# Mutating a nanobody against the Obg OCT domain

The target was the OCT domain of the GTPase Obg from Desulfitobacterium hafniense.

Target sequence: TQASAPHRFELTREGDFFVVSGKEVEKHVQMTMFDREDGLYRFQNILKAMGIERALLDEGIKVGDKVRIAGIEFEWEE

Starting nanobody, numbered sequentially rather than by an antibody scheme: QVQLVETGGGLVQAGGSLRLSCAASGNISSIYAIGWFRQAPGKQRELVAAIFSRPLKYYADSVKGRFTISRDNTKGSVYLQMNSLKPEDTAVYYCAASTEDALYIGDLYWGRGTQVTVSS

Modelled complex:
């Protein structure tokens, strides 16, 4: 399921990583992850609004897999 | 509303370990992101580790391989295991959470912080 038009991203595989990229996601993540005012809240809202979690699940992500979102590494656990 | 209380801080020698705990209470089922920030004297607060909904874990580069964040979903508690501590890890560590039903003013809920001091 795609979000409405302004939030686009690409999901690819690179080695052991699911990689999420695109100008819009990179702008949001960079501003959020290095801005300490409310970065935790903003990043979670970005994940939800852009449908990134749904796309990862549809691509078969499982516990222990790694994700790179806009150049920042995460681990998929639980 | 959610309340967060940190415990486990203290004084430890370099190379040592500490385990921080963050006890969450109140509407804990609404928490969708929770993590640890730290602030050293004269520096800006920085995100150290976090757990987001749909089990994404994040670690700052400076702590990867040394710190592990974990969560007890049944109790709403979050832990930060800190190994191989260095003097540069000295800071006040804060637990913070985002909730789905947070009011505008309370975008993050913050604990009061716990001091971690690592001596050389």
């Amino acid at each position: 399921t795609q979000a409405s038009a302004p939030h686009r991203f690409e999901l690819t595989r690179e080695g052991d990583f699911f990689v999420v990229s695109g100008k819009e996601v990179e702008k949001h993540v960079q501003m959020t992850m290095f801005d300490r005012e409310d970065g935790l809240y903003r990043f979670q809202n970005i994940l939800k609004a852009m449908g990134i979690e749904r796309a990862l699940l549809d691509e078969g992500i499982k516990v222990g897999d790694k994700v790179r979102i806009a150049g920042i590494e995460f681990e998929w656990e639980e | 509303q959610v309340q967060l209380v940190e415990t486990g801080g203290g004084l430890v020698q370099a190379g040592g370990s500490l385990r921080l705990s963050c006890a969450a209470s109140g509407n804990i089922s609404s928490i969708y992101a929770i993590g640890w920030f730290r602030q050293a004297p004269g520096k800006q607060r920085e995100l150290v580790a976090a757990i987001f909904s749909r089990p994404l874990k994040y670690y700052a580069d400076s702590v990867k391989g040394r710190f592990t964040i974990s969560r007890d979903n049944t109790k709403g508690s979050v832990y930060l295991q800190m190994n191989s501590l260095k003097p540069e890890d000295t800071a006040v560590y804060y637990c913070a959470a985002s909730t789905e039903d947070a009011l505008y003013i309370g975008d993050l809920y913050w604990g009061r912080g716990t001091q971690v001091t690592v001596s050389s």

All structures and binding outcomes here were predicted by computer, not measured.

## Round 1: Phe52 to Lys and Ser98 to Met

The predicted change in binding for Phe52 to Lys with Ser98 to Met was a large decrease, so the starting design remained the parent. The binder's Phe52, in CDR2, had rested against Leu40 and Phe43 of a target helix, while Ser98 in CDR3 only grazed the target's Leu40 and Tyr41. The variant could not be placed reliably. Putting a charge against that hydrophobic surface was the likelier problem, although the mutations were not separated.

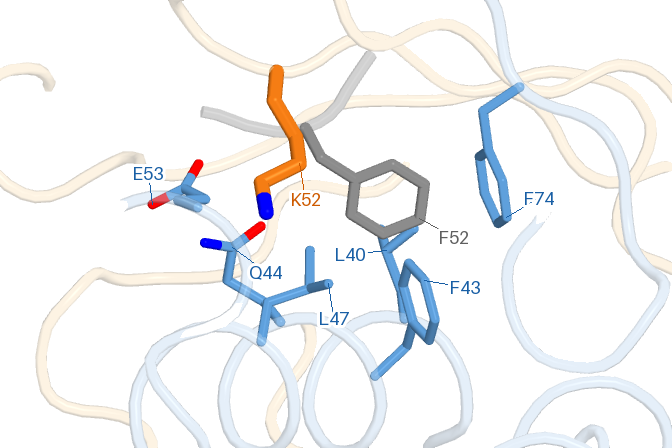
Phe52 to Lys, overlaid on the parent's pose, with the old side chain in gray, the new one in orange and target residues including Leu40, Phe43 and Phe74 in blue. These views use one predicted model apiece and draw its polar contacts as dashes; only those that persist from model to model count as bonds in the text.

## Round 2: Lys57 to Tyr and Glu100 to Gln

Binding after Lys57 to Tyr and Glu100 to Gln was predicted to be worse than the parent's, and both were dropped. Lys57 in CDR2 had paired its backbone with that of the target's Glu75 and formed a salt bridge to Glu77. Glu100 in CDR3 hardly reached the target's Lys48. No dependable pose emerged, but losing a positive charge beside an acidic stretch was a plausible cost.

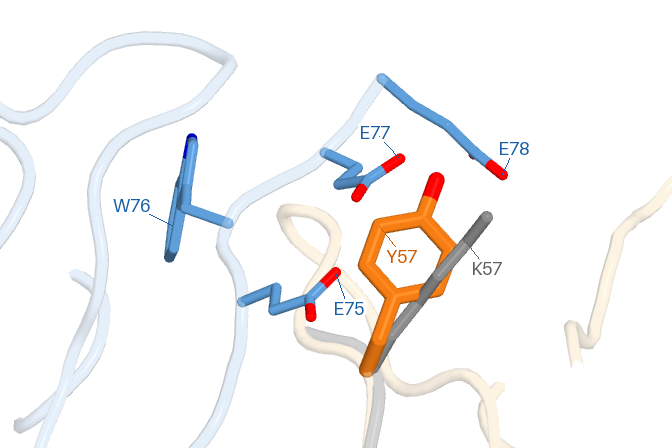
Lys57 to Tyr, overlaid on the parent's pose beside target residues Glu75 through Glu78.

## Round 3: Pro55 to Arg

With Pro55 to Arg, the binder was expected to bind more tightly, and this variant became the parent. The CDR2 proline had lain against the target's Trp76, Glu77 and Glu78. Arginine kept the Trp76 packing and the backbone hydrogen bond to Glu77, while the binder's Phe52 gained contact with the target's Leu47. A positive charge may have suited this acidic tail, or removing proline may have let the loop settle differently.

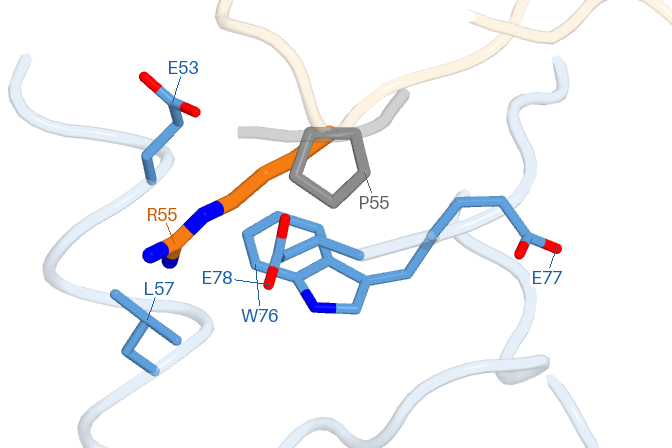
Pro55 to Arg, near the target's Glu53, Trp76, Glu77 and Glu78.

## Round 4: Phe52 to Gln

When Phe52 to Gln was introduced, the prediction was much looser binding, and the parent stood. By now the phenyl ring touched the target's Leu40, Phe43, Gln44, Leu47 and Phe74, bridging a helix and a strand. Glutamine gave no trustworthy pose. This single mutation suggested that even a neutral polar side chain was a poor substitute for an aromatic ring in this largely hydrophobic pocket.

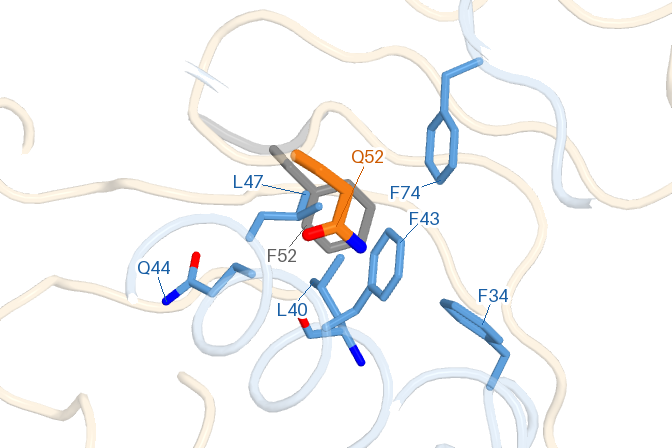
Phe52 to Gln, among the target's Leu40, Phe43, Leu47 and Phe74.

## Round 5: Tyr32 to Asp

For the Tyr32 to Asp variant, the modelled interface bound better, and the mutation was carried forward. Tyr32 in CDR1 had leaned on the target's Gln44, Leu47 and Lys48 and hydrogen-bonded to Glu53. Aspartate still packed against Gln44 and formed a salt bridge with Lys48. Nearby, the binder's Ser53 switched its hydrogen bonding from Glu53 to Gln44, while its Ser98 and Thr99 let go of Gln44. The new charge pair probably outweighed the lost contacts.

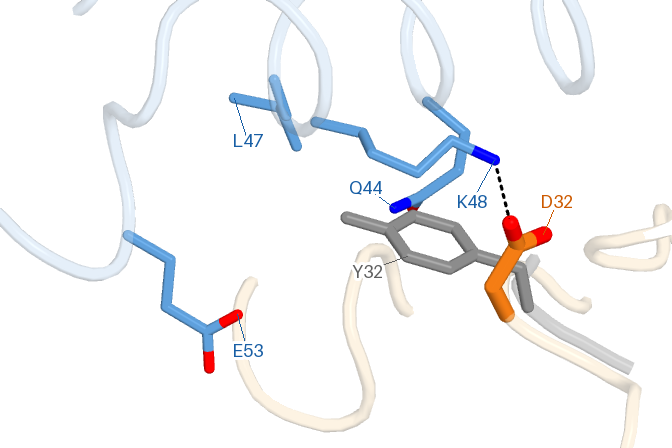
Tyr32 to Asp, beside the target's Gln44, Leu47, Lys48 and Glu53.

## Round 6: Phe52 to Trp and Ser53 to Asn

The computed effect of Phe52 to Trp with Ser53 to Asn was an increase in binding, and both entered the parent. Tryptophan preserved the phenylalanine's packing and added a hydrogen bond to the backbone of the target's Leu40, something an indole can do and a phenyl ring cannot. Where serine had bonded to the target's Gln44, asparagine reached both Gln44 and Glu53. The binder's Asp32 also gained a hydrogen bond to Gln44. Either mutation, or both, could have supplied the improvement.

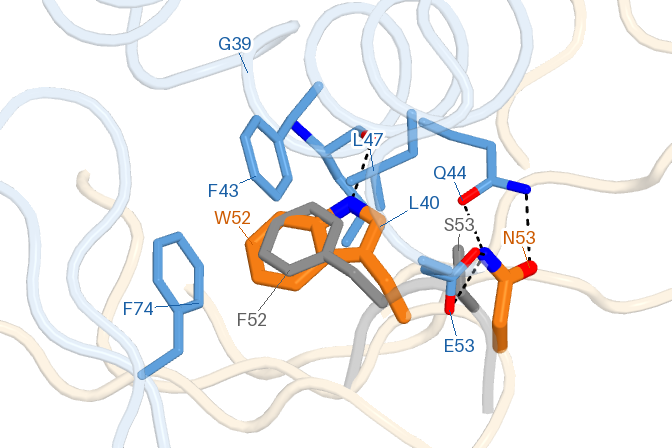
Phe52 to Trp and Ser53 to Asn, with the target's Leu40, Phe43, Gln44, Glu53 and Phe74.

## Round 7: Arg55 to Tyr and Leu103 to Ala

After Arg55 to Tyr and Leu103 to Ala, predicted binding was better than the parent's, and both were kept. In this parent, Arg55 had a salt bridge to the target's Glu53. Tyrosine gave that up but spread across the target's Val63, Trp76, Glu77 and Glu78, retaining the backbone bond to Glu77. The binder's Lys57 traded its Glu77 salt bridge for a hydrogen bond to the Glu78 backbone. Position 103 in CDR3 made no lasting contact before or after, so the broader packing of Tyr55 was the likelier cause, though it was not tested alone.

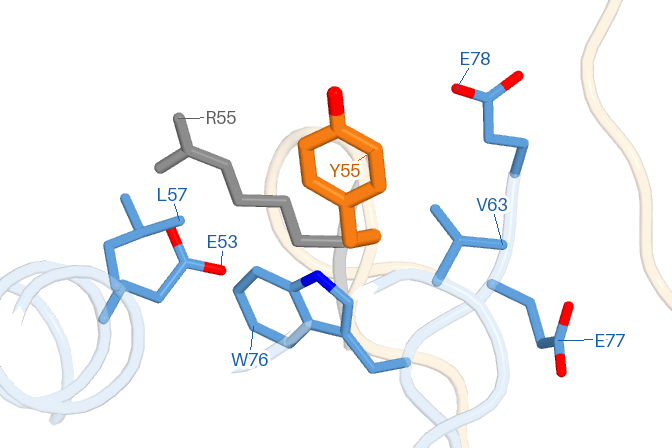
Arg55 to Tyr, near the target's Glu53, Val63, Trp76, Glu77 and Glu78.

## Round 8: Trp52 to Val and Ala96 to Ser

Introducing Trp52 to Val and Ala96 to Ser gave far looser predicted binding, and neither was retained. Valine touched only the target's Gln44, giving up the tryptophan's hydrophobic partners, and the neighbouring Asn53 lost its hydrogen bonds. In CDR3, Ala96 had just brushed the target's Leu40, whereas Ser96 made a backbone hydrogen bond with Tyr41. Hydrophobicity alone seemed insufficient at position 52 without the size to fill the pocket.

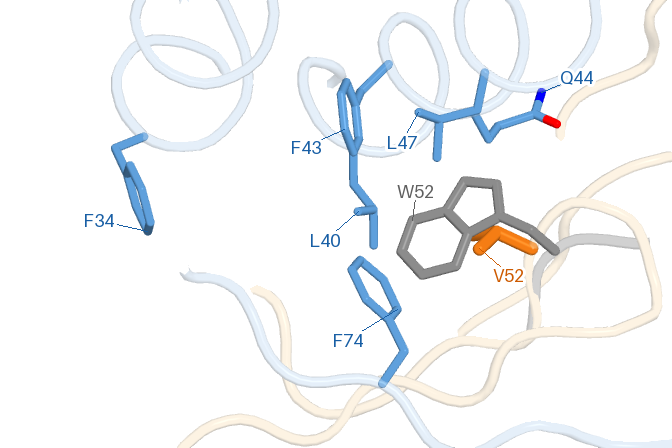
Trp52 to Val, among the target's Phe34, Leu40, Phe43, Gln44, Leu47 and Phe74.

## Round 9: Leu56 to Tyr and Asp107 to Pro

The variant with Leu56 to Tyr and Asp107 to Pro was modelled as binding far worse and was set aside. The binder's Leu56, in CDR2, had nestled among the target's Phe43, Leu47, Val67, Phe74 and Trp76, while Asp107 in CDR3 made only glancing contact with Tyr41. Without a reliable pose, the cause stayed open. Tyrosine may have been too bulky and polar for the pocket, or proline may have distorted CDR3.

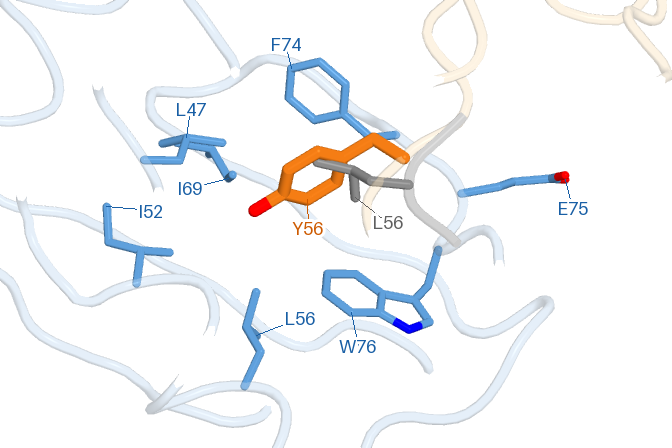
The binder's Leu56 to Tyr, with the target's Leu47, Ile69, Phe74 and Trp76.

## Round 10: Ala33 to Tyr

Ala33 to Tyr produced a large decrease in predicted binding, so alanine stayed. This CDR1 residue had sat directly against the target's Leu40, and the tyrosine variant found no convincing placement. Most likely, a space that suited a methyl group could not take a ring without pushing the proteins apart.

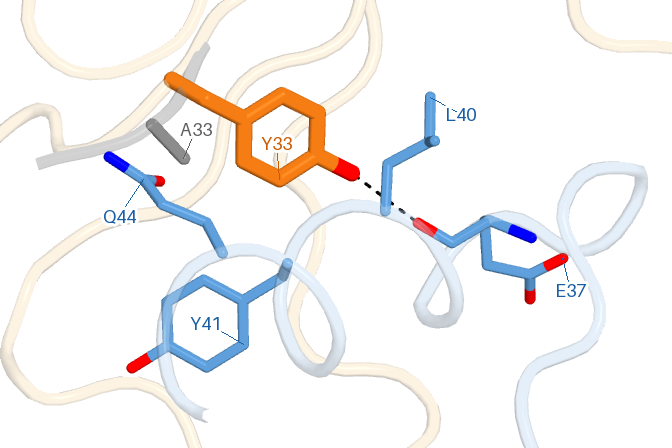
Ala33 to Tyr, beside the target's Glu37, Leu40, Tyr41 and Gln44.

## Round 11: Lys57 to Asn and Glu100 to Asp

Binding after Lys57 to Asn and Glu100 to Asp was computed to be far worse than that of the parent, which was retained. Asparagine kept the backbone pairing with the target's Glu75 and the packing against Glu77, but lost lysine's hydrogen bond to the Glu78 backbone. The binder's Asp32, Tyr55 and Tyr59 also lost contacts, while position 100 remained at the fringe of the target's Lys48. As in round 2, a long, positive side chain at 57 appeared to matter, though position 100 changed both times.

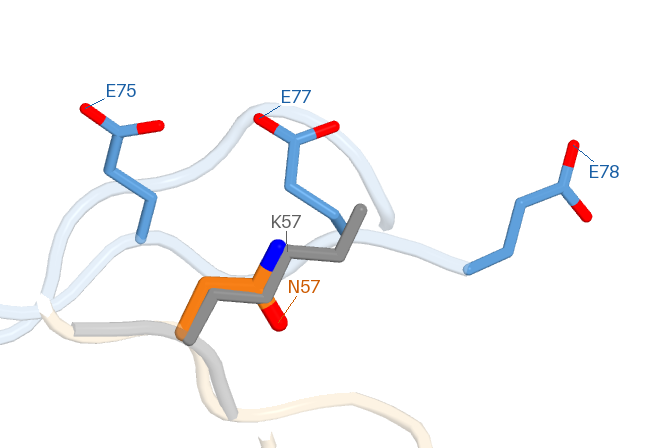
Lys57 to Asn, beside the target's Glu75, Glu77 and Glu78.

## Round 12: Ala33 to His and Ser98 to Phe

With Ala33 to His and Ser98 to Phe, the binder was expected to bind much less tightly, and both were discarded. Ala33 had fitted against the target's Leu40, and Ser98 against its Tyr41. The variant's pose was too uncertain to interpret. Crowding at position 33 would agree with round 10, but the ring at 98 could also have contributed.

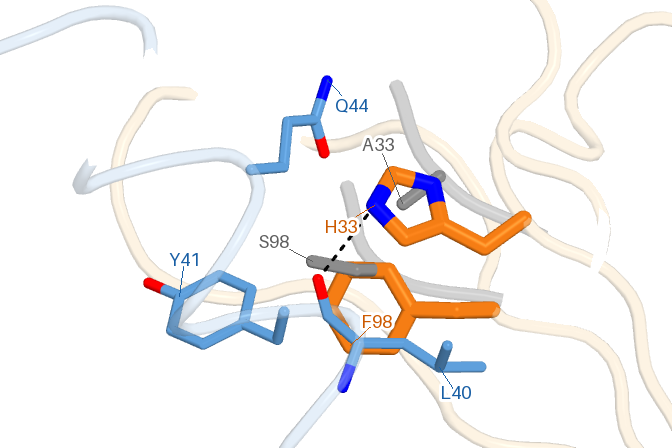
Ala33 to His and Ser98 to Phe, with the target's Leu40, Tyr41 and Gln44.

## Round 13: Asn53 to Pro and Tyr58 to Thr

When Asn53 to Pro and Tyr58 to Thr were made in CDR2, modelled binding became much looser, leaving the parent unchanged. Asn53 had hydrogen-bonded to the target's Gln44 and Glu53, and Tyr58 had covered its Phe34, Ile72 and Phe74. There was no credible new pose to inspect. Proline lacks asparagine's hydrogen-bonding groups and threonine offers much less surface than tyrosine, so either could have been responsible.

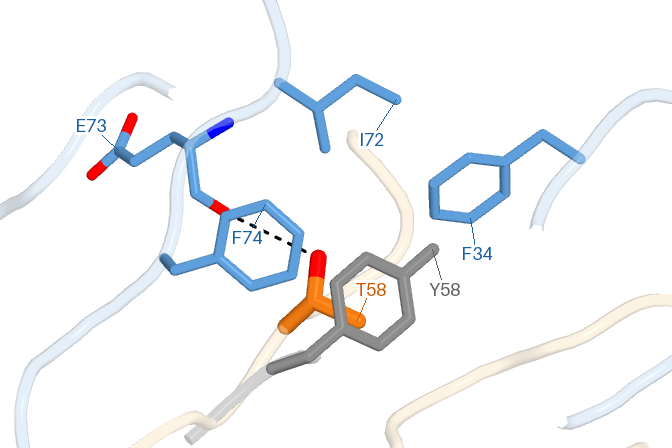
Tyr58 to Thr, near the target's Phe34, Ile72, Glu73 and Phe74.

## Round 14: Lys57 to Arg and Tyr58 to Lys

For the variant with Lys57 to Arg and Tyr58 to Lys, the interface was predicted to bind worse, and neither was adopted. Arg57 kept lysine's contacts and added a hydrogen bond to the backbone of the target's Glu77. Lys58 still lay on the target's Phe34, Ile72 and Phe74, but a flexible, charged chain probably suited that hydrophobic patch less well than a ring. The binder's Asp32, Arg45 and Tyr55 also lost contacts, and the blame could not be assigned to one mutation.

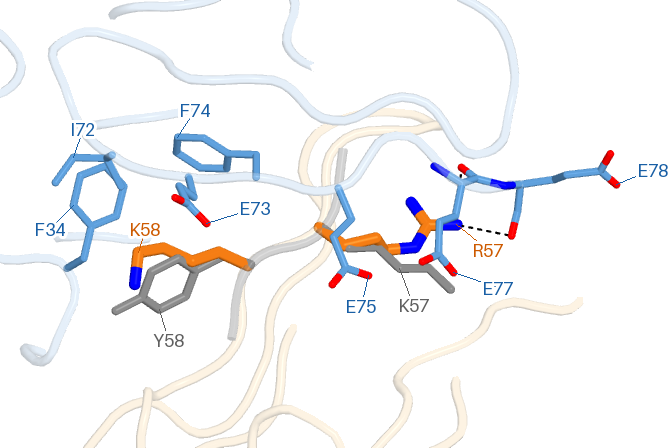
Lys57 to Arg and Tyr58 to Lys, with the target's Phe34, Ile72, Phe74, Glu75, Glu77 and Glu78.

## Round 15: Gly106 to Met

Gly106 to Met made essentially no change to predicted binding, so the parent kept glycine. This CDR3 residue had only skimmed the target's Tyr41, whereas methionine reached its Gln44 and Asn45. Meanwhile the binder's Leu108 lost the target's Leu40 and picked up Asp38. The gains and losses may have cancelled, or the added packing may have been worth little.

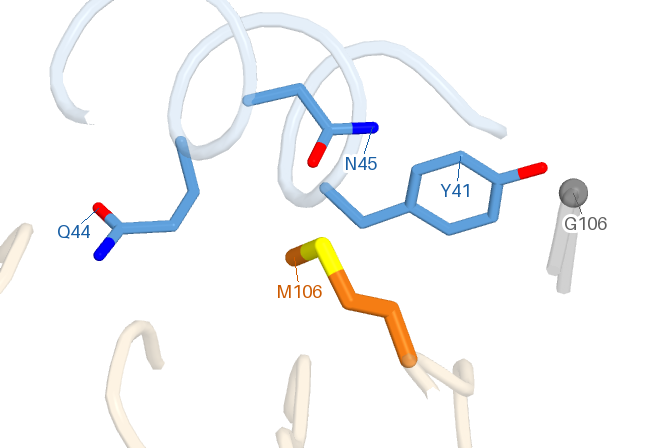
Gly106 to Met, with the parent overlaid on the new pose beside the target's Tyr41, Gln44 and Asn45.

## Round 16: Asn53 to Ser

Binding after Asn53 to Ser was expected to be worse than the parent's, so asparagine remained. Serine still hydrogen-bonded to the target's Glu53 but no longer packed against it, and both it and the binder's Asp32 lacked the parent's hydrogen bonds to Gln44. This reversion isolated part of round 6. Asparagine contributed in its own right in this background, probably because its longer amide could span both partners.

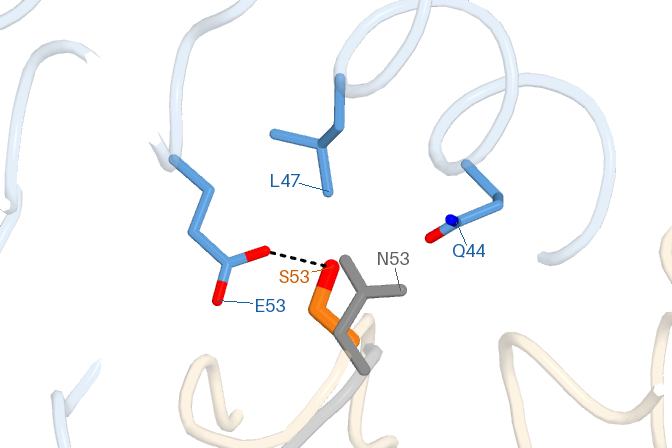
Asn53 to Ser, beside the target's Gln44, Leu47 and Glu53.

## The final design

The best design was the one from round 7, predicted to bind far better than the starting nanobody. It carried Tyr32 to Asp, Phe52 to Trp, Ser53 to Asn, Pro55 to Tyr (by way of Arg) and Leu103 to Ala.

Final sequence: QVQLVETGGGLVQAGGSLRLSCAASGNISSIDAIGWFRQAPGKQRELVAAIWNRYLKYYADSVKGRFTISRDNTKGSVYLQMNSLKPEDTAVYYCAASTEDAAYIGDLYWGRGTQVTVSS

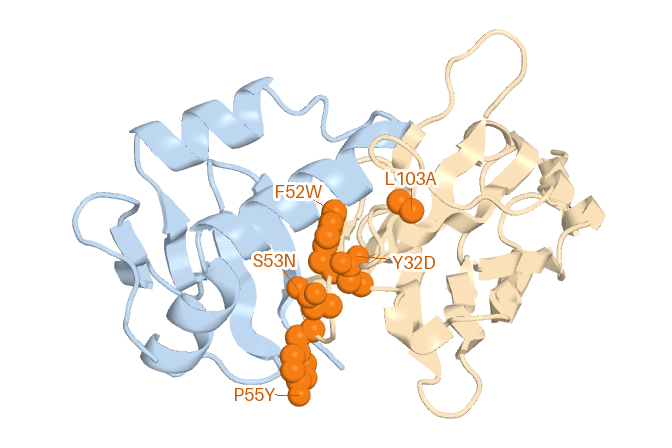
The final complex, with the target in pale blue, the binder in pale orange and side chains that differ from the start as orange spheres.

## What this target wants from a binder

The predictions favored an interface carried by CDR2. They preferred a large aromatic at binder position 52 against the target's Leu40, Phe43, Leu47 and Phe74, with the binder's Leu56 and Tyr58 covering the adjoining hydrophobic surface. Along the target's acidic tail, they favored backbone pairing from positions 55 and 57, apparently best with tyrosine at 55 and a long, positive side chain at 57. The preferred polar partners were Asn53 for the target's Gln44 and Glu53, and Asp32 for its Lys48.

The same predictions argued against small or polar nonaromatic residues at binder position 52 and against bulky rings in place of Ala33. Less directly, since the mutations came in pairs, they warned against enlarging Leu56, removing the charge at 57 or giving up the ring at 58. Extra CDR3 packing from position 106 brought no predicted gain.